# Fitting a minibinder to a Shewanella RelE/ParE family toxin

An exposed β-strand edge poses two chemical problems: its backbone needs hydrogen-bond partners, and the nonpolar side chains around it need shelter from water. The target, a type II toxin-antitoxin system RelE/ParE family toxin from Shewanella, presents such a site to a 69-residue minibinder.

Target sequence: MDKYTAMAGPEVASIFEDMILSKGYINTNGMRGYEVEMRLPKDETRLIQHIYIVDDHLLLLVAGYQSSREEQTARNFLDSVQRL

Starting binder: MEELKVKTNGNVPVEVHFEAKSLKEIKEAIIEFFKIIQEDIEKRIKEIKKKKKPPSPPFFFILRIRLKN

In silico complex, binder last:
């Protein structure tokens, strides 16, 4: 699983290369993951992605917003992920 | 149960599920997932233009891919 986490995050990011604002490894509630922040072409929409591999699942969480005032709400959603 | 719990603060994410046996299938699932996101974003933009509304609240999506051998 660590091998997939190290490879899956950057590999997913490569799909969106021209739109990337930032990328890097993260740790959320004890889970190692990968974050990609993007700005969509042709509008003001921003997407923040969090990528995790947990047990035998790949999880990709995406929060989108169109105003910087909403960024914290988007990050609150992403940061709430935890194992049951 | 080893599933992740996500707190949305009253927002309900759009959830999409796939299974994949290879990196190729994972990439295909992610591309399809983003098509769904793009379609939803386009709908939101059309509604904003049509109604002259302020920026919409944030929106949320979750993709779950079961990794099979």
């Amino acid at each position: 699983m660590d091998k997939y986490t190290a490879m899956a995050g950057p590999e997913v990011a490569s799909i969106f290369e021209d739109m990337i604002l930032s990328k890097g490894y993260i740790n959320t509630n004890g889970m190692r993951g990968y974050e990609v922040e993007m700005r969509l072409p042709k509008d003001e929409t921003r997407l923040i992605q969090h990528i995790y591999i947990v047990d035998d699942h790949l999880l990709l969480l995406v929060a989108g917003y169109q105003s910087s005032r909403e960024e914290q709400t988007a990050r609150n959603f992403l940061d709430s992920v935890q194992r049951l | 149960m080893e599933e992740l719990k996500v707190k949305t603060n009253g927002n309900v994410p759009v959830e999409v599920h796939f299974e994949a046996k290879s990196l190729k299938e994972i990439k295909e699932a992610i591309i399809e997932f983003f098509k769904i996101i793009q379609e939803d974003i386009e709908k939101r933009i059309k509604e904003i233009k049509k109604k002259k509304k302020p920026p919409s609240p944030p929106f949320f999506f979750i993709l779950r891919i079961r990794l099979k051998n």

All structures and outcomes here are computed, and none has been tested experimentally.

Binder residues 59–67 run along target residues 56–64, pairing backbone to backbone. The binder's helix covers target F16, L47 and V62, while its N-terminal loop reaches target F77 and V81. Each design is made from, and compared with, the best design so far. Residues belong to the binder unless marked as the target's.

## Design 1: E2Q+F33L+F61Y+I65Y

E2Q+F33L+F61Y+I65Y is predicted to destabilize the complex greatly. F33 rests against target L60 and V62, whereas the smaller leucine makes no lasting contact, and I37 also loses target V62. Both tyrosines preserve the strand's hydrogen bonds. Lost nonpolar cover may be responsible, though the bulkier Y65 could contribute.

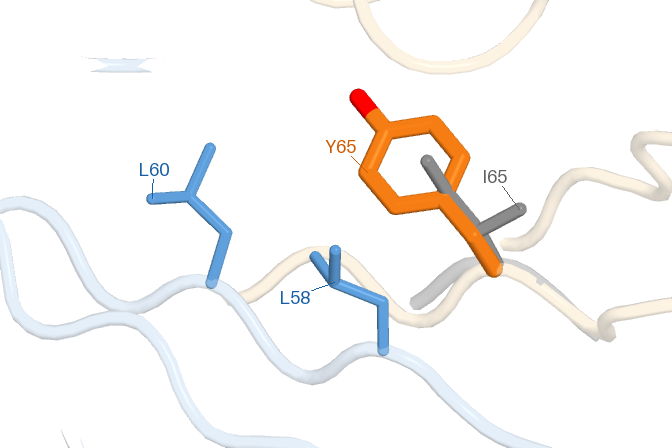
I65Y beside target L58 and L60, with the old side chain gray, the new one orange and target residues blue. Dashes in these pictures mark polar contacts in a single prediction; the description keeps to bonds found in a majority of the models.

## Design 2: E2R+K7R+F34L+R66A

Predicted affinity is about unchanged with E2R+K7R+F34L+R66A. R7 gains hydrogen bonds to target Q82, but L34 keeps only target F16, giving up target M38, L47, Q49 and V62. Gain and loss may cancel, or both may matter little.

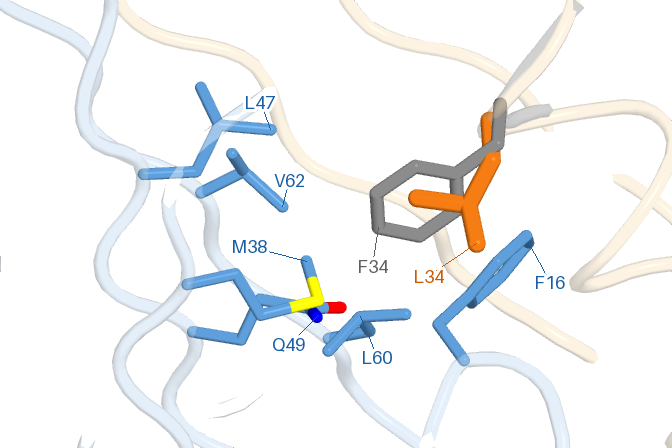
F34L among target F16, M38, L47 and V62.

## Design 3: K7L+T8W+N9Y+R64M

The calculation is essentially indifferent to K7L+T8W+N9Y+R64M. The large W8 ring extends threonine's contact with target F77 to target T73 and N76, and the L7 backbone bonds to target S80. This broader contact brings no net benefit, so the starting design stays.

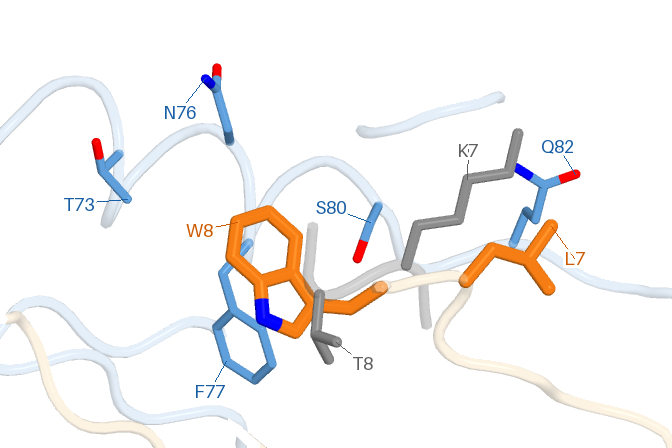
T8W+K7L near target T73, N76, F77, S80 and Q82.

## Design 4: F59Q+R64I

F59Q+R64I gives a better predicted binder. Q59 gives up phenylalanine's contact with target L47, which I37 now reaches, but retains the backbone bond to target G64. I64 touches target H57 as well as target L59, arginine's partner.

Isoleucine is β-branched, a shape that suits strands, so it may steady the pairing, although the two mutations' effects cannot be separated. Both are carried forward.

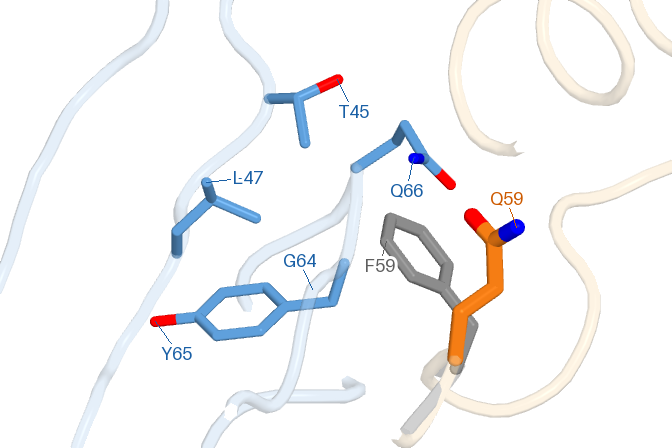
F59Q beside target L47, G64 and Q66.

## Design 5: T8L+F33L+Q59M+I65L

With T8L+F33L+Q59M+I65L, predicted affinity decreases. L8 trades target F77 for target L61, and L33 only grazes target L60 and V62. M59 and L65 keep their backbone bonds. A second setback involving F33L suggests that the ring's reach matters, though neither design isolates it.

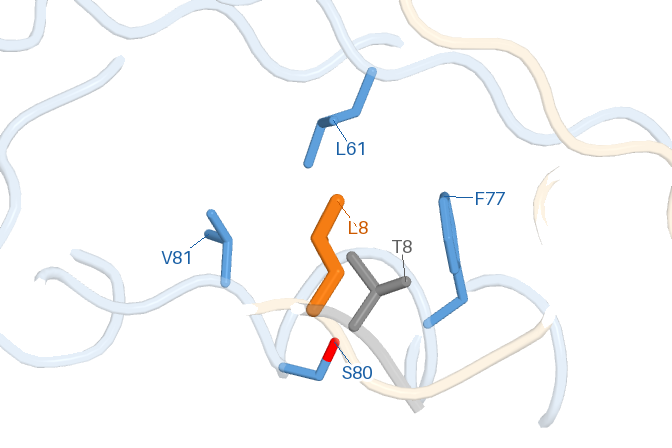
T8L among target L61, F77 and V81.

## Design 6: E2K+V6I+T8V+K27R

E2K+V6I+T8V+K27R makes little difference to predicted binding. V8, similar in shape to threonine, keeps target F77 and V81, while I6 loses target V81 and Q82. R27 conserves the positive charge and the salt bridge to target E11, adding a hydrogen bond to target S14.

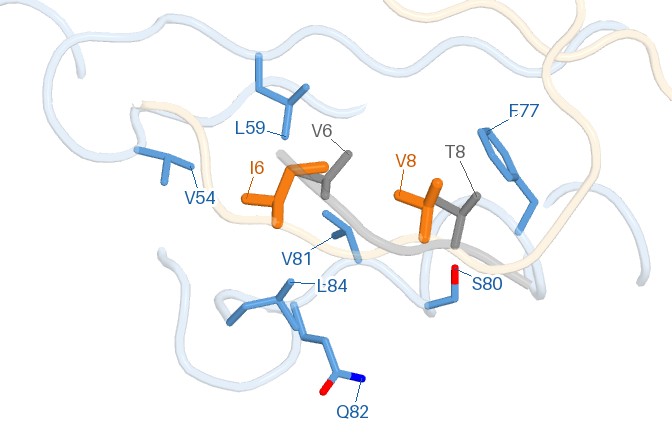
V6I+T8V near target L59, F77, V81 and Q82.

## Design 7: P58L+F61W

P58L+F61W is neither favored nor disfavored by the calculation. L58 retains proline's contacts with target E70, T73 and A74 but loses target Y65. W61 meets target V62 just as phenylalanine does, so its larger ring finds no new partner.

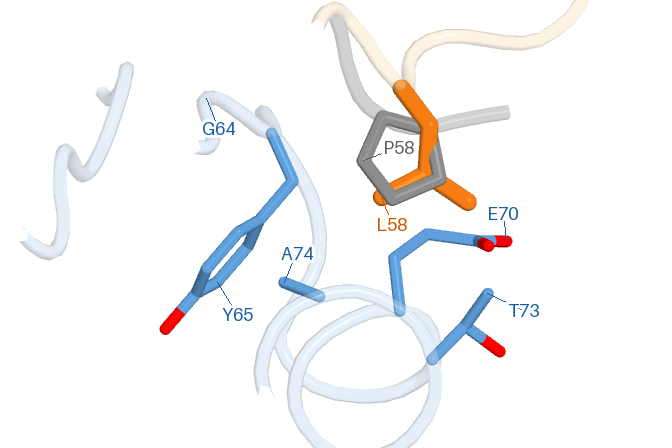
P58L beside target Y65, E70, T73 and A74.

## Design 8: I41N+F61Y+I62M+I65V

I41N+F61Y+I62M+I65V yields a comparable predicted binder. N41 exchanges nonpolar contact with target L40 and L47 for hydrogen bonds to target T45 and Q66. Polar groups must shed water to form such bonds, which may limit the return. M62 adds target L59, while Y61 and V65 preserve the strand pairing.

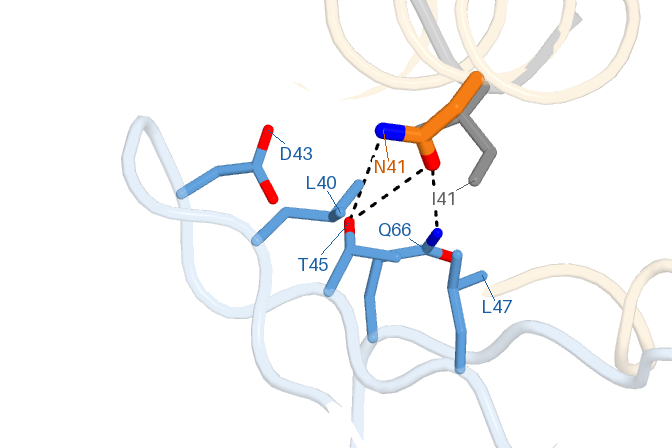
I41N among target L40, T45, L47 and Q66.

## Design 9: N9K+I31K+R44N+F60Y

Predicted stability holds roughly level with N9K+I31K+R44N+F60Y. Y60 occupies phenylalanine's place against target A63 and F77, and K9 keeps the backbone bond to target S80. K31 settles against target I15, while the shorter N44 largely withdraws from target Q66.

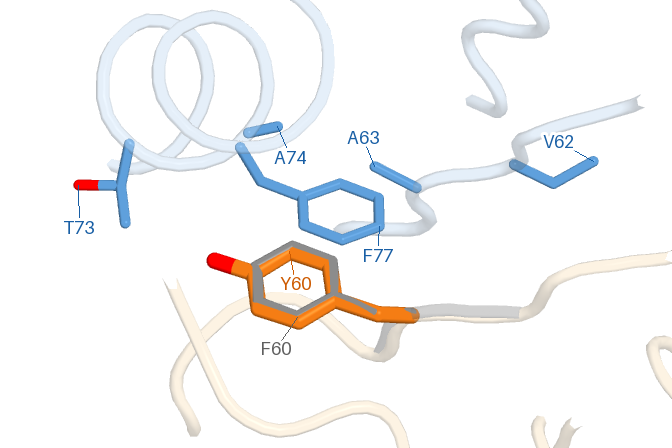
F60Y beside target A63 and F77.

## Design 10: E28K+I45K+P55K+F60Y

E28K+I45K+P55K+F60Y leaves predicted affinity about where it was. K45 replaces isoleucine's contact with target D43 by a salt bridge, but binder E42 now approaches the same negative charge, possibly offsetting the attraction. K28 and K55 find no stable partner on the target.

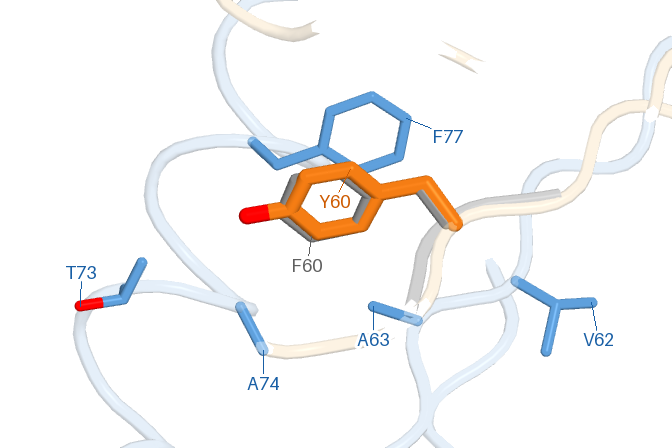
F60Y with target A63, T73 and F77.

## Design 11: R44N+F60Y

R44N+F60Y is close to neutral in the calculation. Contact with target Q66 again fades at position 44, and the Y60 hydroxyl adds no hydrogen bond to the target. A new salt bridge between binder E42 and target K42 brings no overall gain.

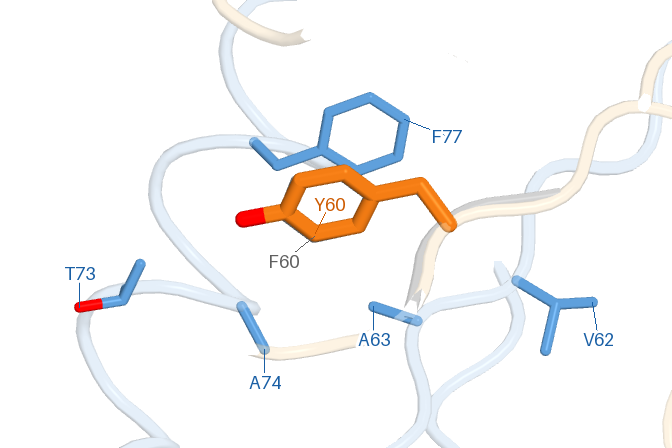
F60Y near target V62, A63 and F77.

## Design 12: R44V+I65V

R44V+I65V is predicted to bind about as well as the best design so far. V44 only brushes target Q66, suggesting that arginine's closer contact is dispensable. V65 keeps isoleucine's β-branching, along with its backbone bond and side-chain contact to target L58.

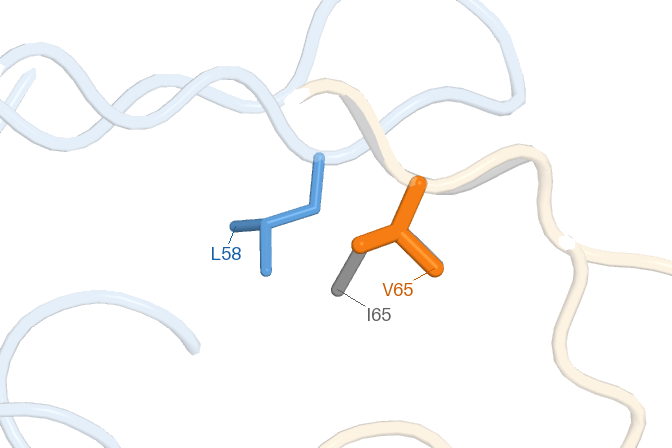
I65V beside target L58.

## Design 13: N9K+I45L

N9K+I45L produces no clear shift in predicted affinity. L45 meets target D43 and Q66 as its isomer isoleucine does, and K9 still bonds to target S80. Design 4 remains the best design so far.

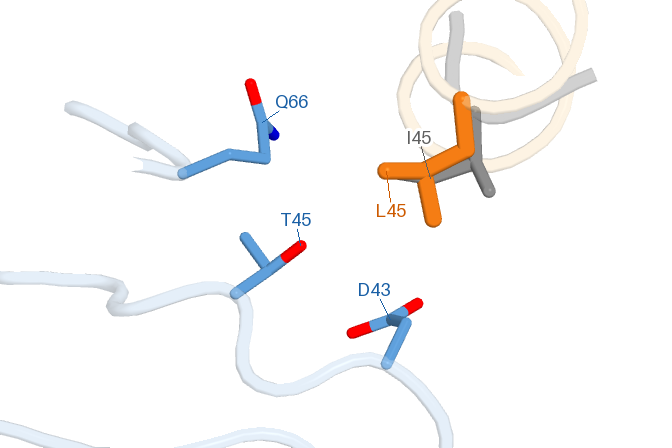
I45L near target D43, T45 and Q66.

## Design 14: N9K+L23K+F60Y+K68L

N9K+L23K+F60Y+K68L is predicted to stabilize the complex. Position 23 shifts from target E11 to target M7, and L68 lightly touches target Y4, where lysine had no lasting contact. K9 and Y60 keep their predecessors' partners.

Because N9K and F60Y appear together without benefit in design 9, L23K or K68L may make the difference, but these modest contact changes do not explain it well. All four mutations are carried forward.

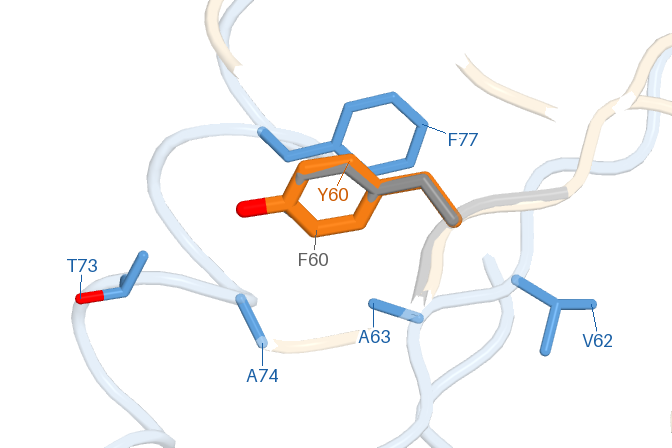
F60Y with target A63, A74 and F77.

## Design 15: F34T+L63M

The calculation treats F34T+L63M as roughly equivalent to the best design so far. T34 retains target F16 but loses target M38 and L47, and M63 preserves leucine's contacts with target L60. Together with design 2, this suggests that the F34 ring is replaceable despite its broad contact.

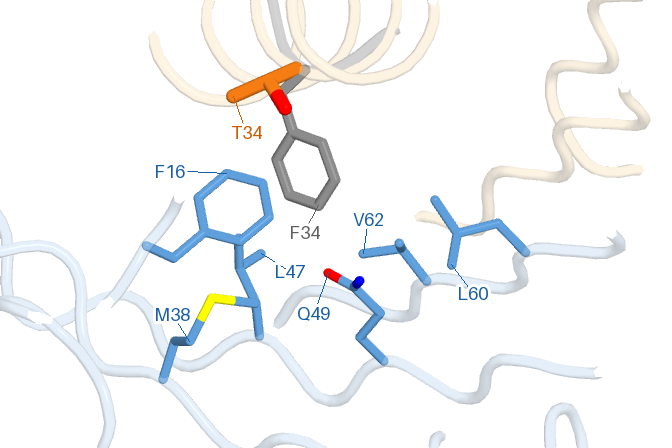
F34T among target F16, M38 and L47.

## Design 16: V6I+I26A+I41L+R44Y

V6I+I26A+I41L+R44Y makes a poorer predicted binder. The small A26 nearly loses target M7, L41 loosens from target L40 and T45, and I6 loses target Q82. Y44, like arginine, only skims target Q66. Thinner packing along the helix is a plausible cause, but no single mutation can be blamed.

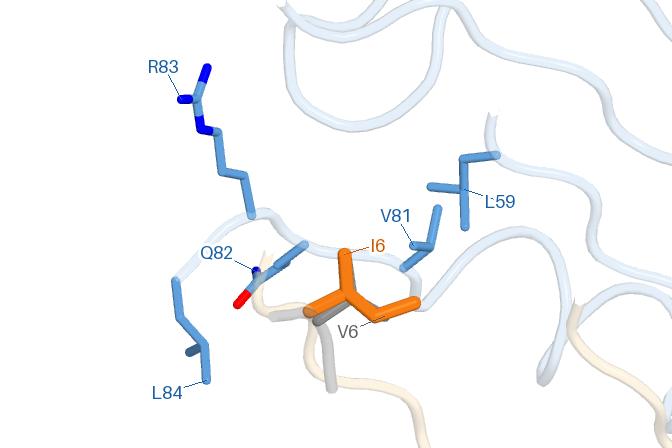
V6I near target L59, V81 and Q82.

## Design 17: E3K+L4F+Q59R+L63G

E3K+L4F+Q59R+L63G is disfavored by the calculation. F4 loses leucine's contact with target R83 and the backbone bond to target H57. R59 and G63 keep the strand pairing, but glycine has no side chain to cover target L60. Its flexibility may also weaken the strand, although the other mutations could share the cost.

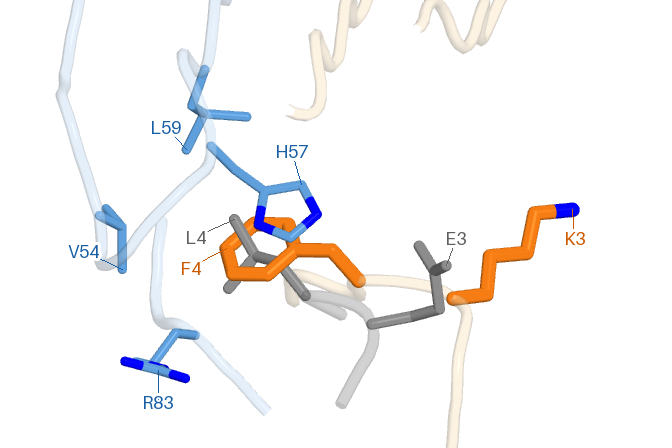
L4F+E3K beside target V54, H57, L59 and R83.

## What this target wants from a binder

The best design overall is design 14, which carries N9K+L23K+F59Q+F60Y+R64I+K68L and is a far better predicted binder than the start.

Final sequence: MEELKVKTKGNVPVEVHFEAKSKKEIKEAIIEFFKIIQEDIEKRIKEIKKKKKPPSPPQYFILIIRLLN

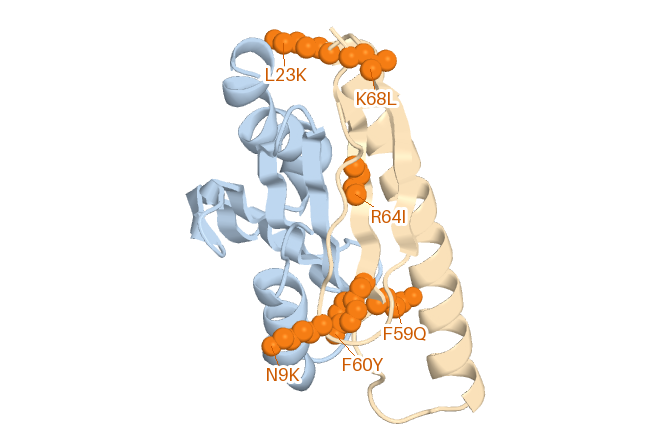
The final complex, with the target pale blue, the binder pale orange and side chains that differ from the start as orange spheres.

The predictions favor a strand that pairs through binder positions 59, 61, 63, 65 and 67 with target G64, V62, L60, L58 and D56. Its side chains are mostly nonpolar: aromatics at 60 and 61, leucine or methionine at 63, and isoleucine or valine at 65. Q59 and I64 are favored as a pair, and K9, K23, Y60 and L68 as a group.

Beside the strand, the favored designs cover target L60 and V62 with F33, target M7 with I26, and target L47 with I37. In the loop, L4 lies against target V54 and H57, and a compact threonine or valine at 8 meets target F77 and V81. Positions 34, 44 and 45 tolerate varied chemistry, and extra salt bridges at the rim show no predicted benefit.

The predictions argue against shrinking F33 and, more tentatively, against trimming I26 or putting glycine at 63. Each of these is tested only alongside other mutations, but all take cover away from nonpolar target side chains.